Biochemist: A tyrosine with an aspartate and an arginine close by marks the site on our target, a pentapeptide repeat-containing protein from Streptomyces.

The target sequence is: MPTDPRAAAALRAWADGTDTYLDVVRLDLSATDLSGADIALGLLCEADLRRARLIDTDLYRAHLEGAALDEADLTGATHDTASPARTWRPGSPTGERTSRP

The starting minibinder is: SAMLRMRKAMVKLGRAVDAAAKDPGKAGEILAAFNEFRDKVASRANEDHKRQLARILELIQSGDPKNYPEIVRLGIELFHSILRQ

Predicted structure:
């Protein structure tokens, strides 16, 4: 669970089925483990996902405009039509510094 | 919940369209996925939503892969529109 209470609440609402899709726009999900999550069609614009674990995560047509993904692990994530984040790369991100303005 | 089933049906439709774009032999799965999506949204669809569903069906029945991006775009717009009403 993320340490930011608003991000934690958004994830609980999603996980409990209260919310139909994940909405974490502009929230701090840094270092959060979302591996195996079904967040297709989710709203993650401008979210902080630095160092997040997104292993085998379903990101089908998720909205990621402006999201920060530096050092995130996207191994096996689906991303065919997700909108591109500033620093997102298909496949497994490495320790490479991808902090682009 | 019924809303989660709507989302899953929309994703299934989008994936069926994407698969048919890569393999024309899979085009028949688009209509099946659309019918499932339509069934999941039917109780919440207003008149504008019903017109959008009819438009999506027209694009599917055209059989023209040039319409595939519009099928998915309209489907996702419809899904979000239902959730916002």
């Amino acid at each position: 669970m993320p340490t930011d209470p608003r991000a934690a609440a958004a994830l609980r609402a999603w996980a409990d089925g209260t919310d139909t899709y994940l909405d974490v726009v502009r929230l701090d999900l840094s270092a959060t483990d979302l591996s195996g999550a079904d967040i297709a069609l989710g709203l993650l614009c401008e979210a902080d996902l630095r160092r997040a674990r997104l292993i085998d995560t379903d990101l089908y047509r998720a909205h990621l405009e402006g999201a920060a993904l530096d050092e995130a692990d996207l191994t096996g994530a689906t991303h065919d039509t997700a909108s591109p984040a500033r620093t997102w790369r298909p496949g497994s991100p490495t320790g490479e510094r991808t902090s682009r303005p | 919940s019924a809303m989660l089933r709507m989302r899953k049906a929309m994703v299934k439709l989008g994936r069926a369209v994407d698969a048919a774009a890569k393999d024309p032999g899979k085009a028949g799965e688009i209509l099946a996925a659309f019918n499932e999506f339509r069934d999941k949204v039917a109780s919440r669809a207003n008149e504008d939503h019903k017109r959008q569903l009819a438009r999506i069906l027209e694009l599917i029945q055209s059989g023209d892969p040039k319409n595939y991006p519009e099928i998915v775009r309209l489907g996702i717009e419809l899904f979000h529109s239902i959730l916002r009403q």

How do they meet?

Structural biologist: The structures are predicted, and every change in binding is computed from them rather than measured. Binder helices 1 and 4 lie against target loops. The target's Thr20, Tyr21 and Leu41 offer a packing surface, while its Asp38, Asp58, Tyr60 and Arg61 offer charges and hydrogen bonds.

Biochemist: What happens with binder Met10 to Leu and Phe79 to Glu?

Structural biologist: Computed binding goes down. Met10 in helix 1 rests on target Leu41, and Phe79 in helix 4 covers target Thr20, Tyr21 and Leu41. The mutant has no reliable placement. A carboxylate probably suits that largely nonpolar patch badly, though either edit could be responsible.

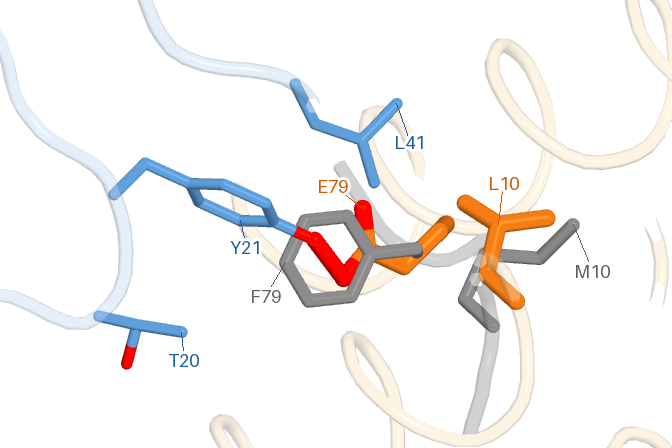
Phe79 to Glu and Met10 to Leu, with old side chains gray, new ones orange, and target Thr20, Tyr21 and Leu41 blue. In every panel, a dashed line is a polar contact in that particular model; the text follows the consensus of the predictions, so the two can differ.

Biochemist: And Arg7 to Val with His80 to Gln?

Structural biologist: That is a poorer predicted binder than the start. Arg7 in helix 1 forms a salt bridge with target Asp38 and hydrogen bonds to the target backbone at Thr20, Asp38 and Ala40, whereas His80 in helix 4 only grazes the surface. The mutant's position is uncertain, but valine can make none of those side-chain bonds, so it is the likelier cause.

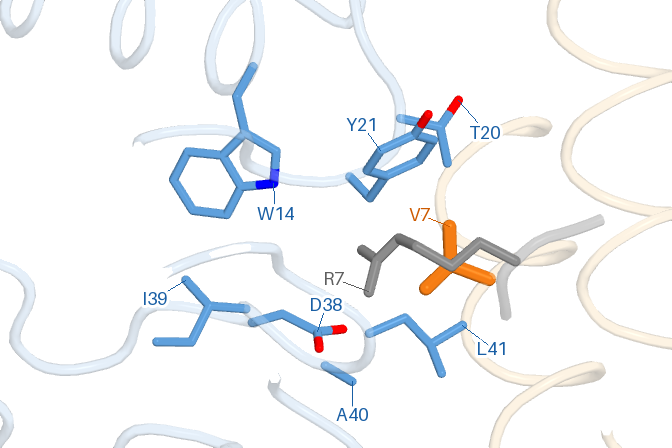
Arg7 to Val beside target Thr20, Asp38 and Ala40.

Biochemist: What about Arg15 to Tyr and Asp18 to Glu?

Structural biologist: Computed binding falls. These helix 1 residues start with complementary partners, Arg15 pairing with target Asp58 and Asp18 with target Arg61. Tyrosine removes a positive charge and glutamate lengthens an acid. Either might matter, and no dependable complex emerges to tell us which.

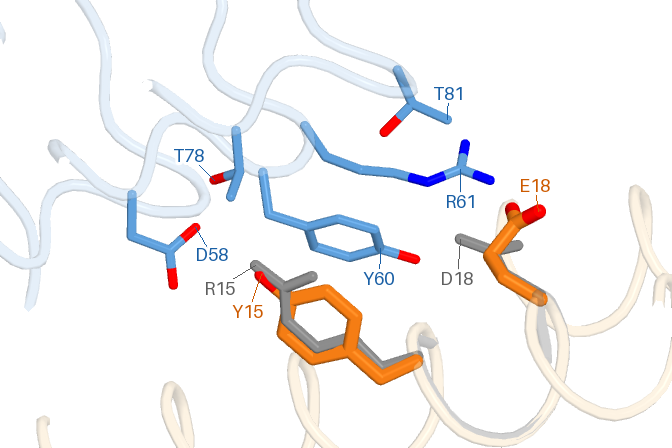
Arg15 to Tyr and Asp18 to Glu, laid onto the earlier pose near target Asp58, Tyr60 and Arg61.

Biochemist: Lys8 to Asn, by itself?

Structural biologist: Predicted binding goes down, so we keep the starting design. Lys8 in helix 1 only brushes target Asp38, and the mutant cannot be placed with confidence. A positive charge near that acid may help even without close contact.

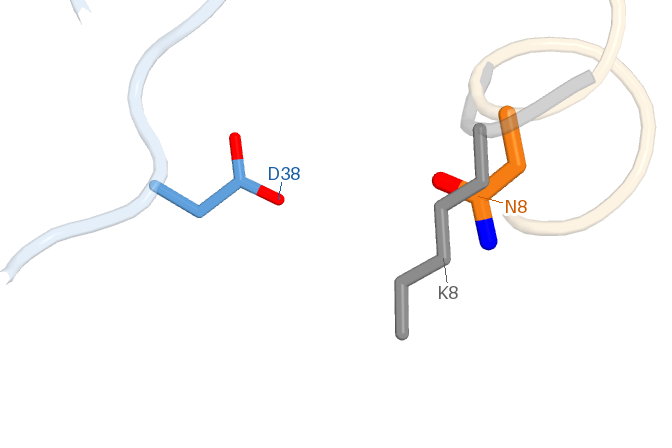
Lys8 to Asn near target Asp38.

Biochemist: How about Leu4 to Ile with Lys8 to Arg?

Structural biologist: Computed binding goes up, making this the best design so far. Arg8 forms a salt bridge with target Asp38, while Ile4, also in helix 1, touches target Thr20 more lightly than leucine does. Binder Arg15 gains a hydrogen bond to target Thr78, and binder Ile76 loses its packing. Arginine's longer reach plausibly helps, but the edits are not separated.

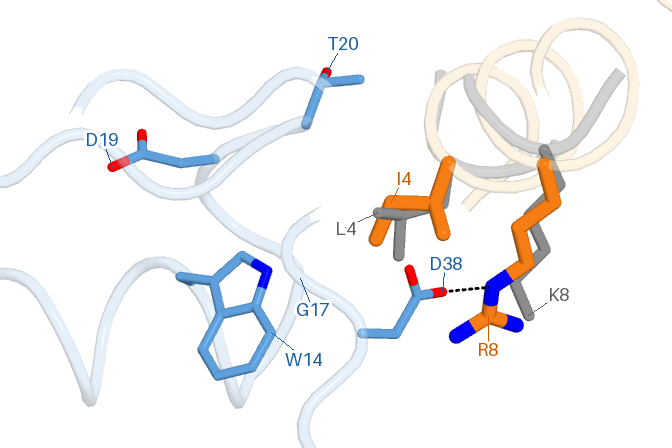
Leu4 to Ile and Lys8 to Arg with target Gly17, Thr20 and Asp38.

Biochemist: On that background, Asp18 to Glu and Leu83 to Thr?

Structural biologist: Computed binding is about the same, and neither edit is kept. Glu18 preserves the hydrogen bond to target Tyr60, leans on its ring and pairs with target Arg61. Thr83 in helix 4 still meets target Thr20 but loses target Tyr21. Either acid seems acceptable at position 18, although opposing effects could be cancelling.

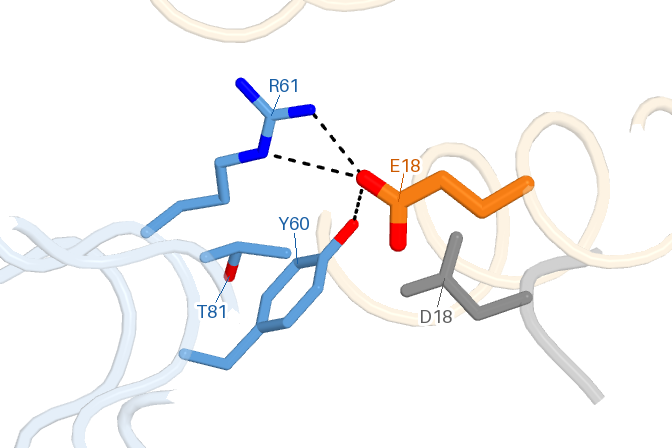
Asp18 to Glu beside target Tyr60 and Arg61.

Biochemist: What does His80 to Phe do?

Structural biologist: It gives a better predicted binder and is carried forward. The histidine has no stable contact, whereas phenylalanine settles against target Tyr21 and Leu41. Binder Met10 and Ile76 also regain contact with that leucine. A nonpolar ring probably completes the hydrophobic cluster there.

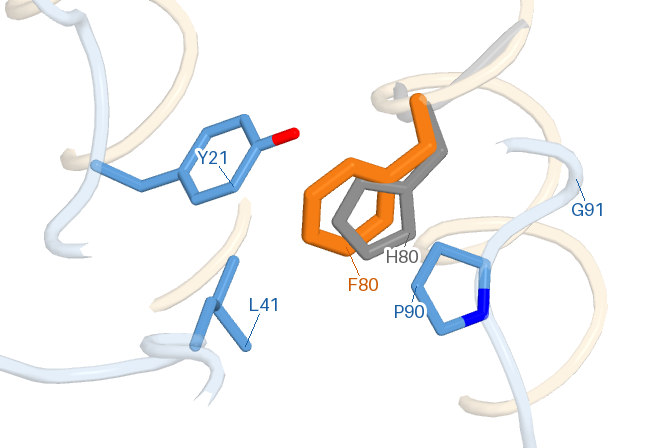
His80 to Phe near target Tyr21 and Leu41, with the old binder laid onto the new pose.

Biochemist: And Arg15 to Glu with Arg84 to Tyr?

Structural biologist: Computed binding drops sharply. Glu15 still touches target Tyr60, but the salt bridge to target Asp58 and the hydrogen bond to target Thr78 disappear. The binder shifts, its Arg8 now reaching that aspartate, and Tyr84 in helix 4 gains packing and a hydrogen bond with target Tyr21. Reversing a charge beside an acid probably outweighs those gains.

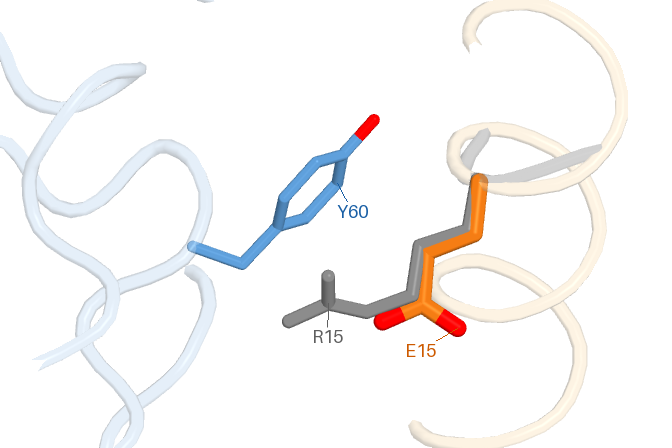
Arg15 to Glu near target Tyr60, with the old binder laid onto the new pose.

Biochemist: Met3 to Ile together with Arg7 to Glu?

Structural biologist: This mutant is a far poorer predicted binder, with no trustworthy placement. Met3 in helix 1 lies on target Thr20, so its edit may contribute. The stronger suspect is Glu7, which brings negative charge toward target Asp38 and cannot donate arginine's hydrogen bonds.

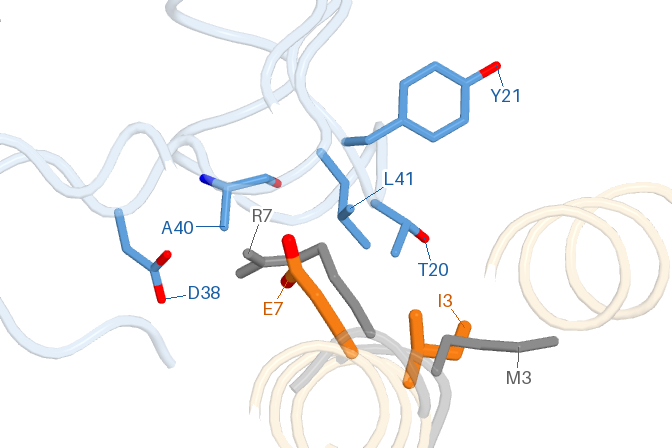
Arg7 to Glu and Met3 to Ile with target Thr20, Asp38 and Ala40.

Biochemist: What about Val72 to Thr?

Structural biologist: Computed binding hardly moves, so valine stays. Both side chains rest against target Arg61 from helix 4, although binder Asp18 loses its packing against target Tyr60. Threonine's similar shape apparently suffices.

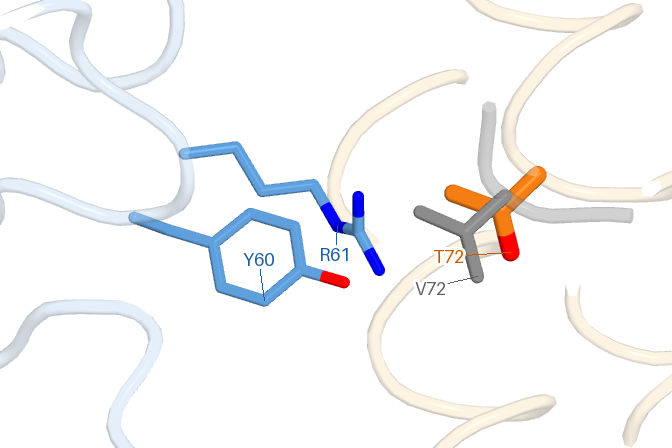
Val72 to Thr beside target Tyr60 and Arg61.

Biochemist: How do Ile4 to Lys and Arg7 to Gln fare?

Structural biologist: Computed binding goes down steeply. Gln7 hydrogen bonds to target Asp38 and the backbone of target Ala40, but loses the salt bridge and the contacts with target Thr20 and Tyr21. Lys4 makes its own salt bridge to that aspartate, which suggests that a nearby charge cannot replace everything arginine does.

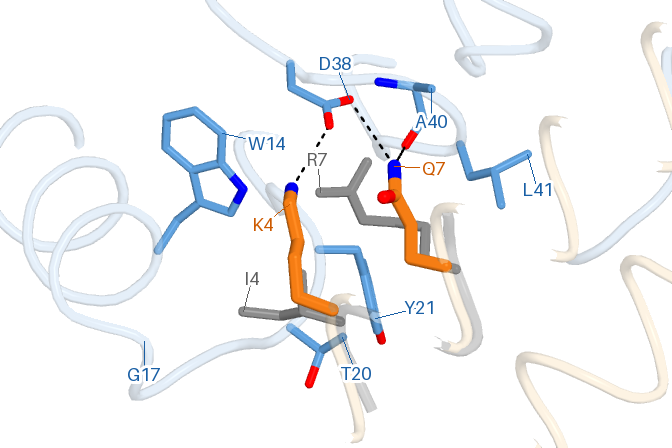
Arg7 to Gln and Ile4 to Lys with target Thr20, Tyr21, Asp38 and Ala40.

Biochemist: And Arg84 to Lys?

Structural biologist: Predicted binding is essentially unchanged, and arginine stays. Neither residue holds a lasting target contact here, and the charge is conserved.

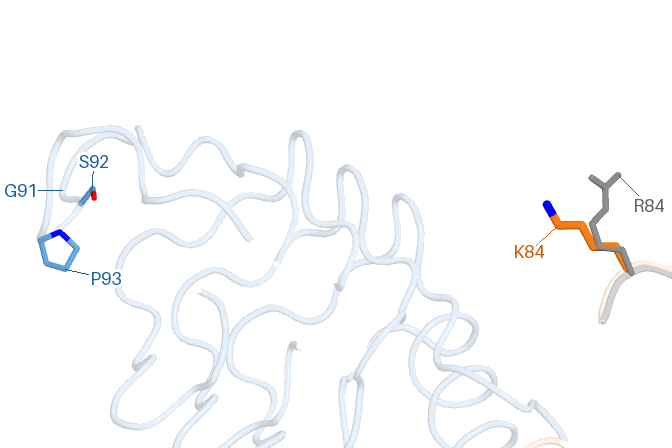
Arg84 to Lys with target Gly91, Ser92 and Pro93.

Biochemist: What happens with Asp18 to Asn?

Structural biologist: There is a large fall in computed binding. Asp18 touches and hydrogen bonds to target Tyr60 and forms a salt bridge with target Arg61, though it also sits near the like charge of target Asp80. Asparagine is similar in size but neutral, and leaves the binder's position unresolved. The attraction to the arginine seems to matter more than any repulsion.

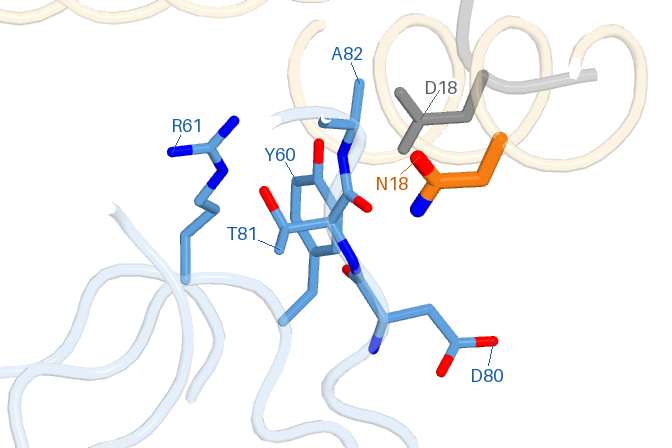
Asp18 to Asn near target Tyr60, Arg61 and Asp80.

Biochemist: And Asp18 to Ala?

Structural biologist: It is a much poorer predicted binder than the best design so far. Alanine makes no sustained contact, and the binder shifts: its Met10 leaves target Leu41, and its Gly14 loses a backbone hydrogen bond to target Tyr60. The acid probably helps hold helix 1 in place.

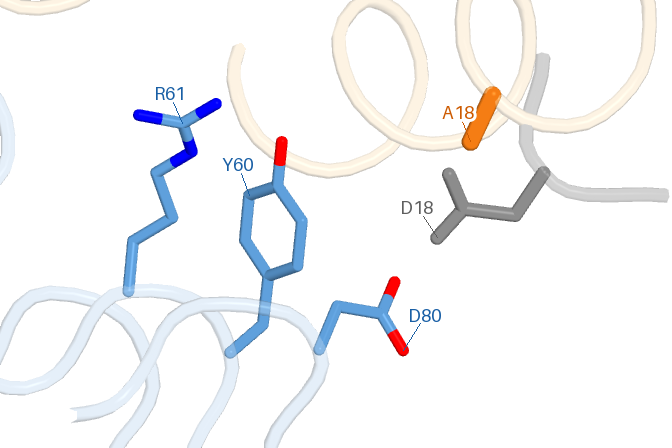
Asp18 to Ala near target Tyr60, Arg61 and Asp80.

Biochemist: Arg7 to Phe, alone?

Structural biologist: Computed binding plunges, and no convincing complex is predicted. This time the loss belongs to position 7 alone. Bulk appears insufficient without the charge for target Asp38 and the hydrogen bond donors for the neighboring backbone.

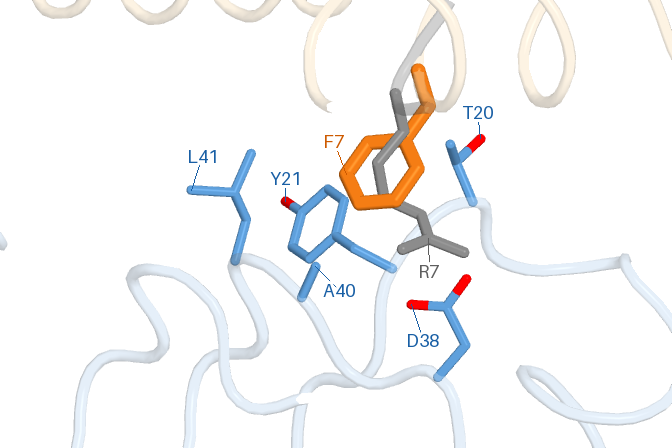
Arg7 to Phe beside target Thr20, Tyr21, Asp38 and Ala40.

Biochemist: How about Val72 to Ile?

Structural biologist: Computed binding stays about level, and the edit is not kept. Isoleucine meets target Arg61 as valine and threonine do, so this position seems tolerant of these branched side chains.

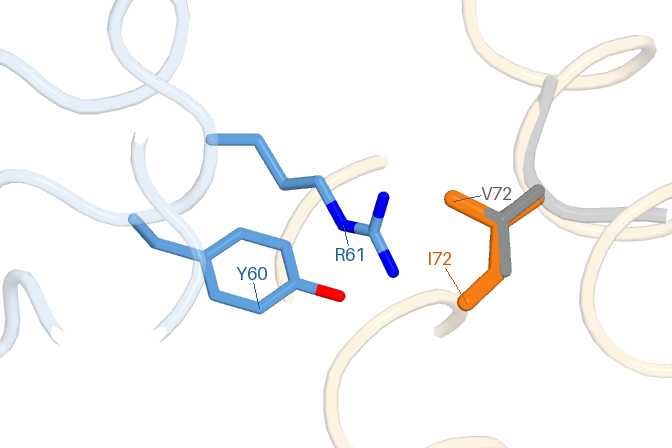
Val72 to Ile beside target Tyr60 and Arg61.

Biochemist: Lys22 to Ile with Leu83 to Ala?

Structural biologist: Computed binding rises, and this becomes the best design so far. Position 22 in helix 1 has no persistent target contact before or after, and Ala83 retains leucine's contacts with target Thr20 and Tyr21. Binder Arg7 gains a hydrogen bond to the backbone of target Asp38, and binder Phe79 gains packing on target Tyr21. A smaller side chain may let its neighbors settle, but neither edit can take sole credit.

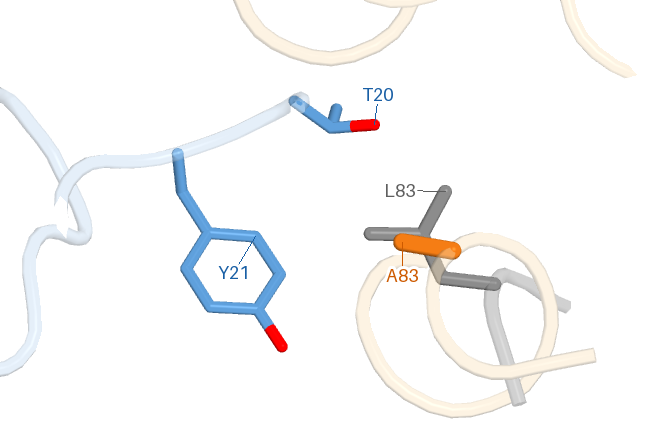
Leu83 to Ala beside target Thr20 and Tyr21.

Biochemist: And Met6 to Ala with Ala54 to Asp?

Structural biologist: The mutant is a better predicted binder, and both edits stay. Met6 in helix 1 only skims target Thr20, and neither Ala6 nor position 54 in helix 3 keeps a target contact. That threonine gains packing from binder Ile4 and loses it from binder Arg7, Phe79 and Ala83. These contacts do not explain the gain.

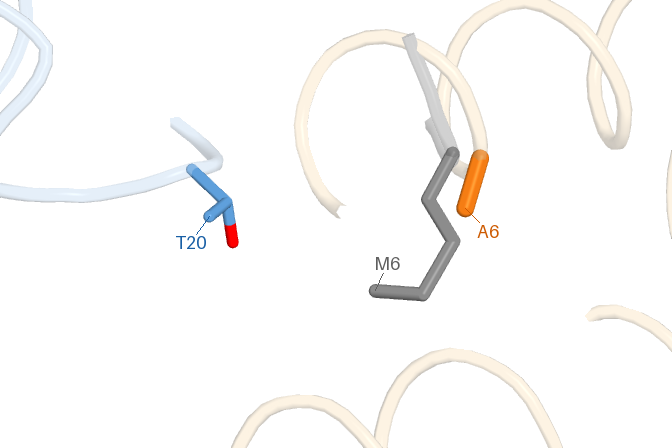
Met6 to Ala near target Thr20.

Biochemist: Which design is best overall?

Structural biologist: That one, a far better predicted binder than the start, with a confidently modelled interface. It carries Leu4 to Ile, Met6 to Ala, Lys8 to Arg, Lys22 to Ile, Ala54 to Asp, His80 to Phe and Leu83 to Ala.

Its sequence is: SAMIRARRAMVKLGRAVDAAAIDPGKAGEILAAFNEFRDKVASRANEDHKRQLDRILELIQSGDPKNYPEIVRLGIELFFSIARQ

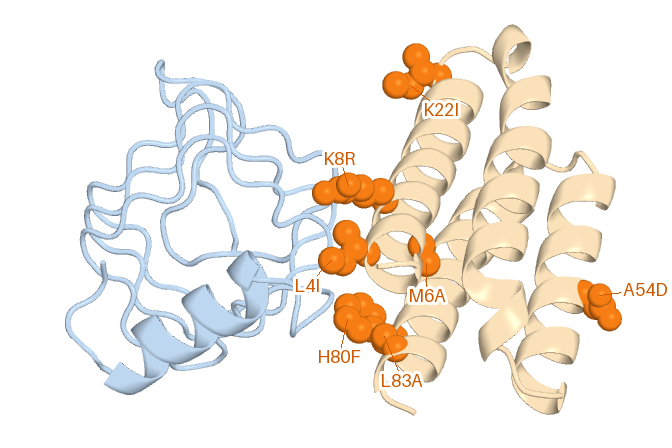
The final complex, with the target pale blue, the binder pale orange and side chains that differ from the start as orange spheres.

Biochemist: So what does this target want from a binder?

Structural biologist: The predictions favor matched charges along helix 1: arginine at 7 for target Asp38 and the nearby backbone, probably arginine at 8 for the same acid and at 15 for target Asp58, and an acid at 18 for target Tyr60 and Arg61. They also favor nonpolar cover over target Tyr21 and Leu41 from binder Phe79 and Phe80, with binder Met10, Val11 and Ile76 around the leucine. Binder positions 72 and 84 tolerate conservative edits, and 83 can be small. They argue against replacing Arg7 or neutralizing position 8 or 18 and, less certainly, against an acid at 15 or 79.